# Fitting a minibinder to a tail assembly chaperone

The target is a tail assembly chaperone from Pseudonocardiaceae, or possibly one domain of it.

Target sequence: MKSNLYSLADLRTDLDREFAPLELDLGSGRVVLRNLMRINDNDRTCVLQALQQLEDIDTDENETNLNDVTLLAESVEFILRTVTADGRGDALITALGGDMLLGMKIIEKWSEATQAPEAPVSPA

The starting design is a 90-residue minibinder: GAEERRERLYKEALEAMRKKGEDTSEVKRLYEILKDSQPEFVDFMLEVTIKYFQLDPNSNEGKIFGFLYRPSLILGRYLAKKKLEAEANS

Backbone model:
């Protein structure tokens, strides 16, 4: 007779599959960017706060200034460093070499791989 | 090809913005200036725009794409400024 018995290990495996990380090959090694639901509450809060830091920047006056670019770079690096597992955030940041588009594309791929709700397949 | 896909992304991004009542003029401007010189950036900007305006803003993914959308405009303005300065100097 089947019962409703679950092991904690099986449930953890289900969560790790459902909230899987993004694995990124740096060439010199691999880093793991964790799902927000699988990191501690303080780090998750800090990342969510960082995601909001640039909402108030007004750049519609036809000029991007150095402060806006600096805040962008700092926010991108903070988010990536904080979600990267095993203390390897500095390795990821070094590998980016200041390429802001690459950093933002990693955040995009990280979001798509780790934060999207489970849903039916949609046309591309 | 890639250029045809970019035009589809462009129309889709403008439509997503219009459905939300958002002014499309900056995305149009950046597209026109950068589509031939910075095609990878333009693809990124358009994809992020589509996602941001279609996602639930209260979801984690929506918050992340809100963060990506505004910085894509910041970077786009910087890239556009550099391109126009280079053209003025050539």
């Amino acid at each position: 007779m089947k019962s409703n018995l679950y092991s904690l290990a099986d449930l953890r495996t289900d969560l790790d599959r459902e909230f899987a990380p993004l694995e990124l090959d740096l060439g010199s090694g691999r880093v793991v960017l964790r799902n927000l639901m699988r990191i501690n509450d303080n780090d998750r809060t800090c990342v969510l706060q960082a995601l909001q830091q640039l909402e108030d920047i007004d750049t519609d006056e036809n000029e991007t200034n150095l402060n806006d670019v600096t805040l962008l770079a700092e926010s991108v690096e903070f988010i990536l460093r904080t979600v990267t597992a095993d203390g390897r955030g500095d390795a990821l940041i070094t590998a980016l070499g200041g390429d802001m588009l690459l950093g933002m594309k990693i955040i995009e791929k990280w979001s798509e791989a780790t934060q999207a709700p489970e849903a039916p397949v949609s046309p591309a | 090809g890639a250029e045809e896909r970019r035009e589809r992304l462009y129309k889709e991004a403008l439509e997503a913005m219009r459905k939300k009542g958002e002014d499309t003029s900056e995305v149009k401007r950046l597209y026109e200036i950068l589509k031939d010189s910075q095609p990878e950036f333009v693809d990124f900007m358009l994809e992020v725009t589509i996602k941001y305006f279609q996602l639930d803003p209260n979801s984690n993914e929506g918050k992340i794409f809100g963060f990506l959308y505004r910085p894509s405009l910041i970077l786009g303005r910087y890239l556009a400024k550099k391109k126009l300065e280079a053209e003025a100097n050539s």

Its helix 4 lies along the target, with I64, F67, L68 and P71 against a largely hydrophobic surface. From helix 3, F41 and F44 meet target L101, while K51 forms a salt bridge with target E112. All structures and changes in binding here come from computation, not experiment. Each variant makes replacements in the running best, initially this design.

## Helices 3 and 4

Binder N60, R70 and R77 rest on target L36, E55 and T59, respectively. Does N60T+R70H+R77S leave binding intact?

Prediction: no, it severely impairs binding. No reliable bound arrangement emerges, so the cause is unclear.

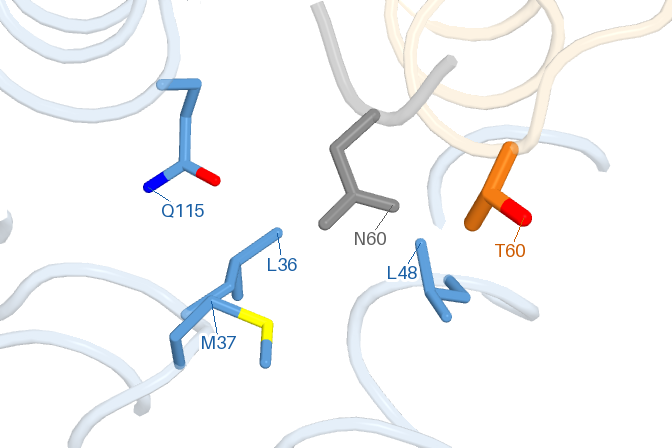
N60T near target L36 and L48, overlaid on the earlier pose, with the old side chain gray, the new one orange and target residues blue. Here and below, any dashes link polar atoms that lie close in one sampled model; a bond that most other predictions lack is treated as absent in the text.

M45, in binder helix 3, has no consistent contact with the target. Which way does M45F move binding?

Prediction: no real change. Phenylalanine also stays clear of the target, leaving its ring nothing to contribute there.

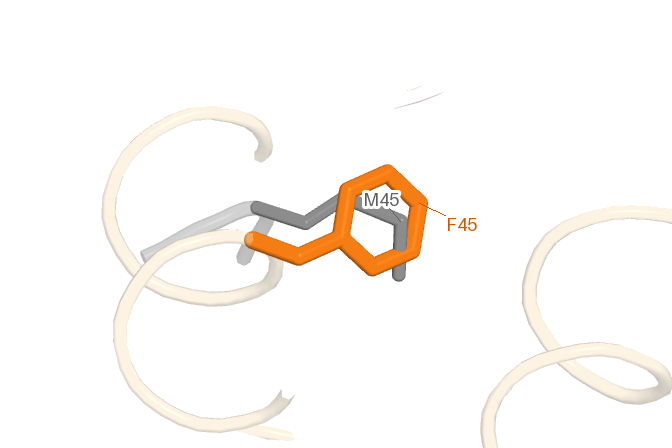
M45F, with no target residue near enough to draw.

Binder K63 grazes target L48 and L51, F67 nestles among target L51, L54, S75, V76 and I79, and R77 meets target T59. True or false: K63L+F67L+R77Q would outperform the running best.

Prediction: false, it would underperform. Q77 hydrogen-bonds to target T59 and T64, but L63 makes no lasting contact and L67 keeps only target L51. An underfilled pocket is a plausible cause.

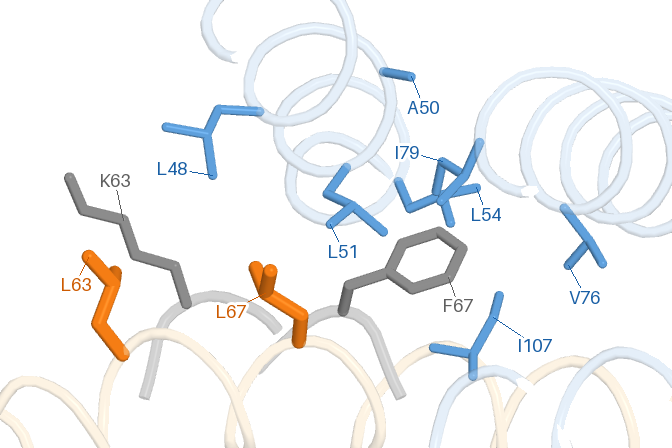
F67L and K63L near target L48, L51, L54 and I79.

Besides F67 and R77, helix 4 carries L75, against target M104, and K81, which brushes target E63 and T64. Does binding survive F67P+L75I+R77L+K81L?

Prediction: no, it suffers badly, and the binder finds no convincing position. Proline removes the ring and may disrupt the helix, though the other replacements could share the blame.

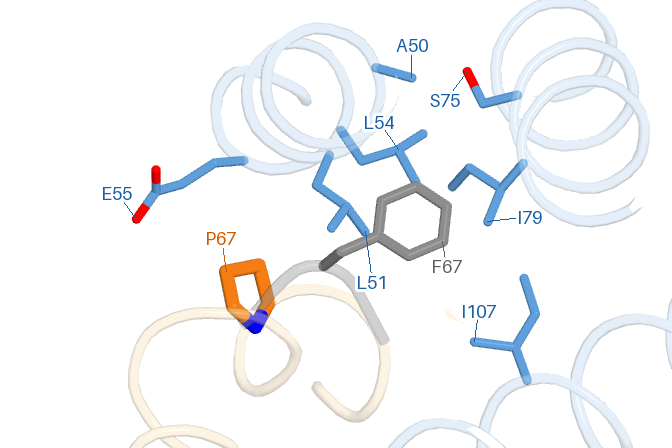
F67P near target L51, L54 and I79.

Binder E47 sits near the like-charged target E108, binder E61 touches target Q115, and F65 lies on target E108 and S111. In which direction does E47I+E61L+F65Y shift binding?

Prediction: downward. I47 removes the like-charge pairing, L61 meets target S111, and Y65 hydrogen-bonds to target E108 and E112. Binder I64, however, loses target L51, which may outweigh those gains.

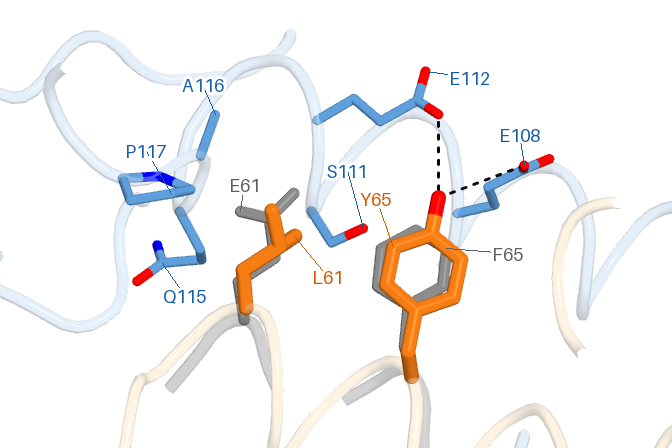
E61L and F65Y near target E108, S111 and E112.

Binder E47 and K81 lie near target glutamates, F67 fills its pocket, and R70 touches target E55. True or false: E47Y+F67L+R70E+K81A would beat the running best.

Prediction: false, it would fall far behind, without a dependable docked structure. Shrinking F67 and placing an acid near target E55 are both suspects.

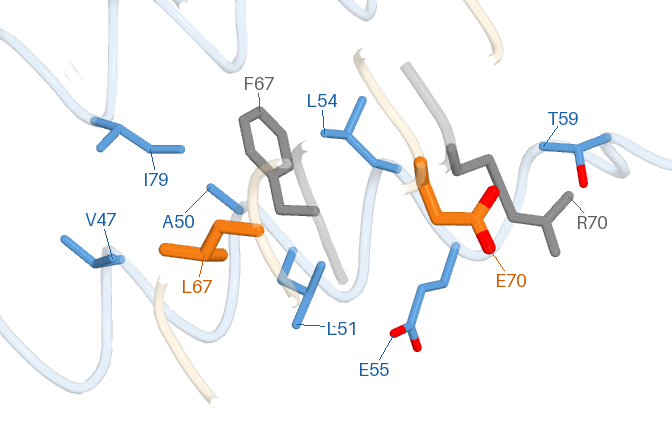
F67L and R70E near target L51, L54 and E55.

## The middle of helix 4

Binder L68 fits against target M104, I107 and E108. Does L68I leave binding intact?

Prediction: no, it impairs binding. Isoleucine misses target M104, and binder P71 loses target L54. Branching closer to the backbone probably gives the wrong shape, despite similar hydrophobicity.

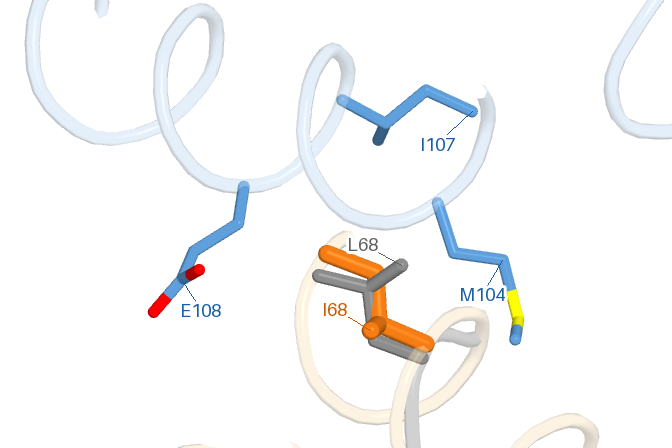
L68I beside target M104, I107 and E108.

Binder I74 only skims target I57, T64 and D68. Which way does I74L move binding?

Prediction: essentially neither way. Leucine sits more firmly on target I57 and D68, but the extra contact brings no evident benefit.

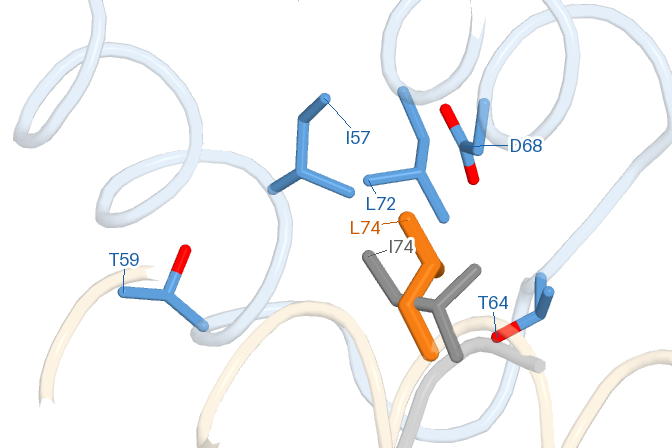
I74L near target I57, T64 and D68.

Binder F44 covers target L101, M104, K105 and E108, I64 meets target L51, W110 and S111, and L75 touches target M104. True or false: F44V+I64Y+L75E would outperform the running best.

Prediction: false, it would do far worse, and no trustworthy complex forms. Lost bulk, crowding and a charge beside methionine could each contribute.

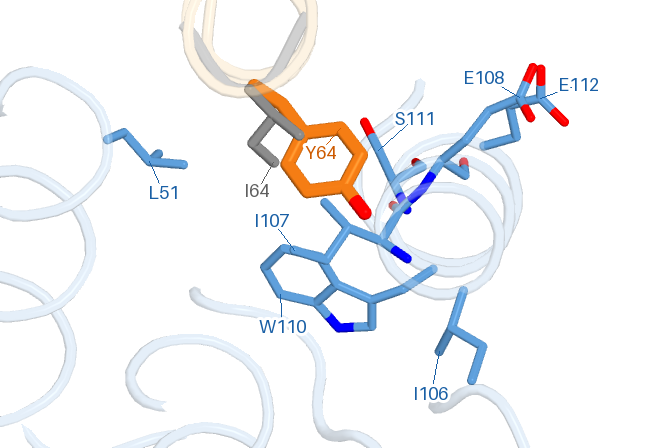
I64Y, overlaid on the earlier pose, near target L51, W110 and S111.

Back to binder L68, which touches target M104, I107 and E108. Is binding preserved with L68R?

Prediction: no, it drops sharply, and the placement becomes uncertain. Although target E108 is nearby, burying a charge in this greasy site is probably too costly.

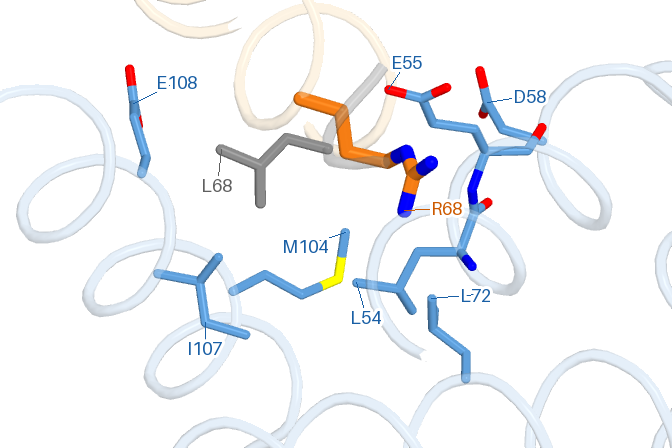
L68R near target M104, I107 and E108.

Binder S72 makes no regular contact with the target. Where does S72W take binding?

Prediction: downward. Tryptophan reaches target L101 while binder F41 loses it, and binder E26 ends up near the like-charged target E61. The large ring seems to displace existing packing.

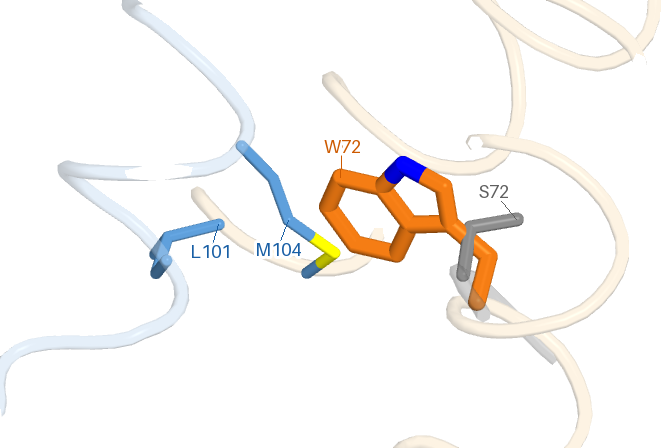
S72W beside target L101 and M104.

## The target's acidic loop and the Q115 edge

E26, in binder helix 2, has no stable contact. Binder I74 skims target I57, T64 and D68, and Y78 grazes target T64. True or false: E26Q+I74V+Y78L would outperform the running best.

Prediction: true, and it becomes the running best. Q26 hydrogen-bonds to target T59 and E61, and binder R29 gains a salt bridge with that glutamate. V74 and L78 make only glancing contact. Removing a negative charge beside an acidic loop may help, though it is not tested alone.

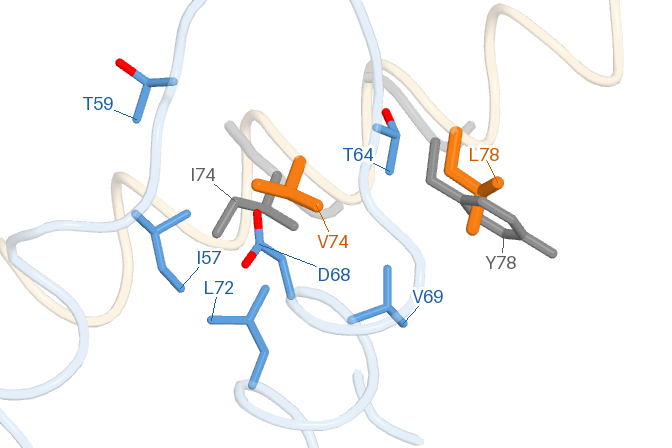
I74V and Y78L near target I57, T64 and V69.

Binder E61 now only brushes target S111, E112, Q115 and A116. Does E61K leave binding intact?

Prediction: no, it weakens it. Lysine settles on target Q115 without pairing with target E112. The salt bridge between binder E47 and target K105 disappears, as does F65's contact with target E112, suggesting a shift in the interface.

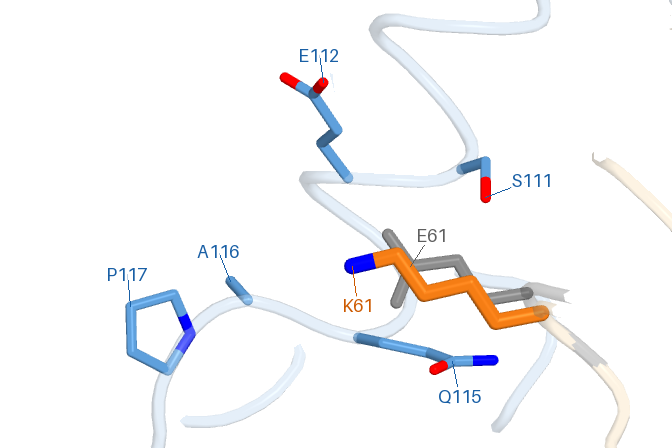
E61K near target E112 and Q115.

Binder D23 and Y69 have no consistent contacts, binder E61 skirts target Q115, and F65 lies on target E108 and E112. Which way does D23S+E61A+F65Y+Y69F move binding?

Prediction: upward, and this variant takes over as the running best. S23 hydrogen-bonds to target D60, A61 touches target Q115, Y65 hydrogen-bonds to target E108 and E112, and F69 grazes target T59. Trading acids for neutral residues plausibly suits this acidic surface. F65Y also appeared in a losing variant, so it cannot claim the credit alone.

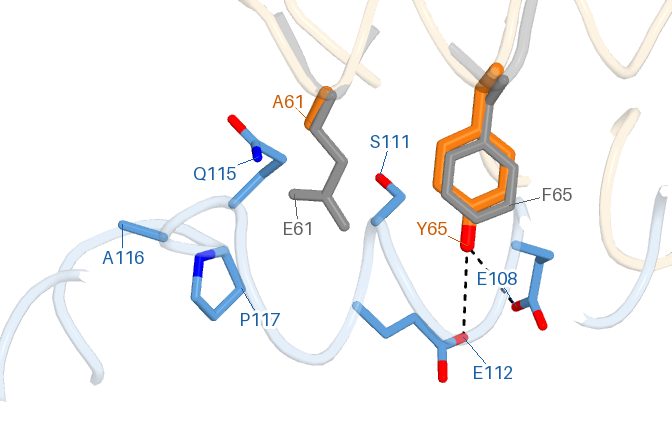
F65Y and E61A near target E108, E112 and Q115.

## Around target L51 and L54

Binder P71, within helix 4, rests on target L54 and L72. True or false: P71A would outperform the running best.

Prediction: true, by a wide margin, making it the running best. Alanine touches target M104, while binder R70 gains target L54 and I57, and L75 gains target M100. Restoring the backbone hydrogen bond that proline cannot donate probably lets the helix seat better.

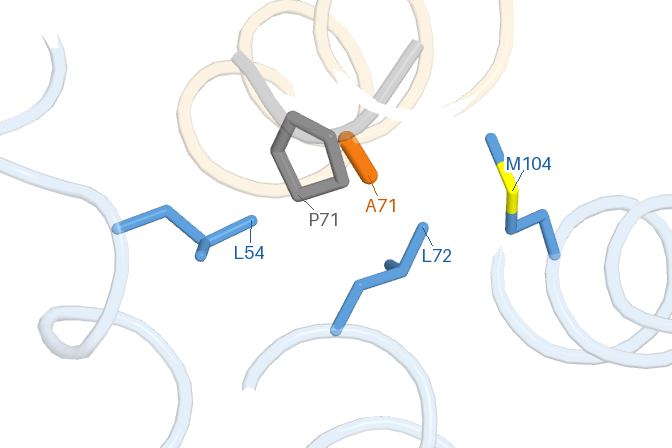
P71A among target L54, L72 and M104.

Binder F67 still occupies the pocket of target L51, L54, S75, V76 and I79. Does binding withstand F67E?

Prediction: no, it is greatly impaired. Glutamate stays near target L51 and hydrogen-bonds to the backbone of L54, but abandons S75, V76 and I79. Binder N60 and I64 lose contacts too. A carboxylate appears poorly suited to this hydrophobic pocket.

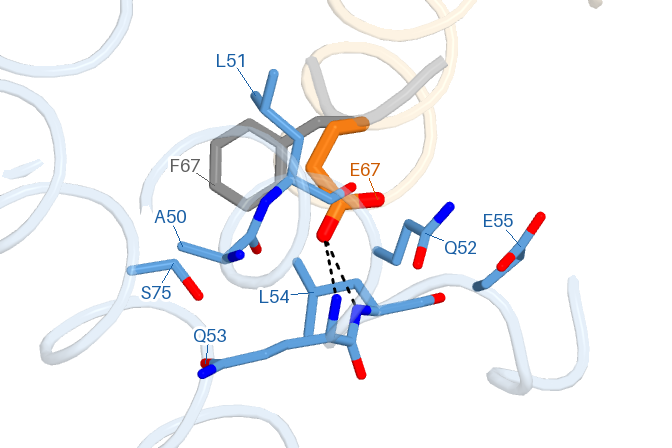
F67E near target L51, Q52 and L54.

Binder N60 touches target L36, I64 meets target L51, W110 and S111, and R70 lies along target L54, E55 and I57. In which direction does N60M+I64L+R70I shift binding?

Prediction: no clear change. M60 adds target L48 and L64 adds target Q115, while I70 gives up target E55. These sites seem to tolerate hydrophobic substitutes, though gains and losses could cancel.

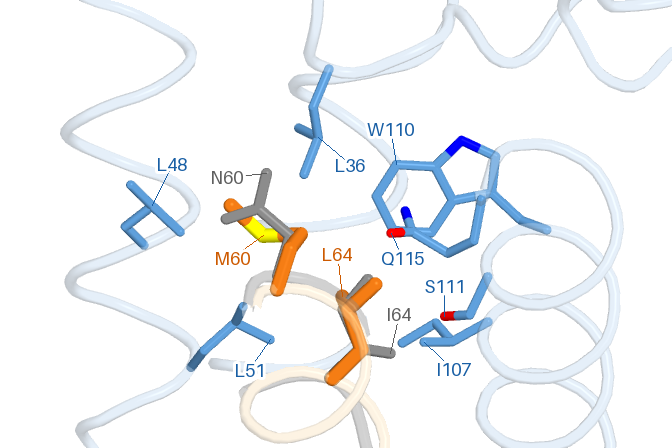
I64L and N60M near target L36, L48, L51 and W110.

Binder I64 and F67 flank target L51, F69 has no lasting contact, and L78 rests on target T64 and V69. True or false: I64L+F67M+F69H+L78P would beat the running best.

Prediction: false, it would underperform. L64 again adds target Q115 and H69 stays clear. M67 reaches target I107 but loses S75, V76 and I79, while P78 loses target V69. The missing ring and a helix-breaking proline are the likeliest causes.

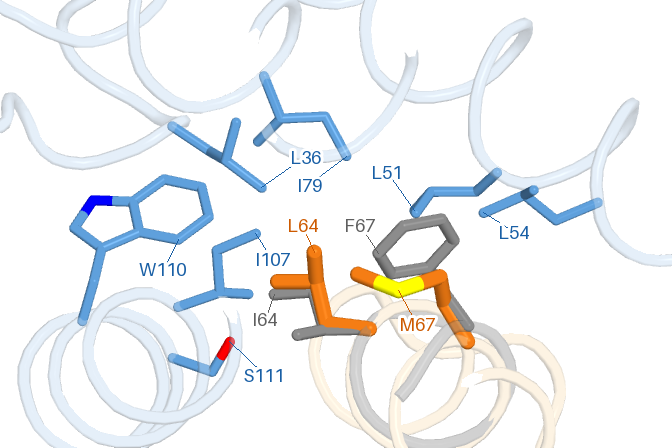
F67M and I64L near target L51, L54 and W110.

## What this target wants

The overall best carries D23S+E26Q+E61A+F65Y+Y69F+P71A+I74V+Y78L. It has a confidently modelled interface and is predicted to bind far better than the starting design.

Final sequence: GAEERRERLYKEALEAMRKKGESTSQVKRLYEILKDSQPEFVDFMLEVTIKYFQLDPNSNAGKIYGFLFRASLVLGRLLAKKKLEAEANS

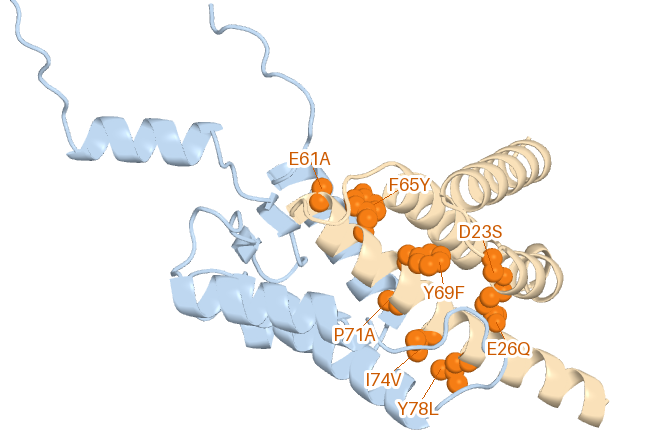
The final complex, with the target pale blue, the binder pale orange and side chains that differ from the start as orange spheres.

The predictions favor a hydrophobic face on binder helix 4: phenylalanine at 67 for the pocket around target L51 and I79, leucine at 68 against target M104 and I107, and alanine in place of proline at 71. An aliphatic residue at 64, together with F41, F44 and L75, completes the modelled core.

At the edges, they favor neutral hydrogen-bonding residues, with binder S23 and Q26 facing the target's acidic loop and Y65 facing target E108, although these were only tested in combinations. They argue against charges at binder positions 67 and 68, isoleucine at 68, lysine at 61 and tryptophan at 72. Extra contact alone, as at position 74, need not improve predicted binding.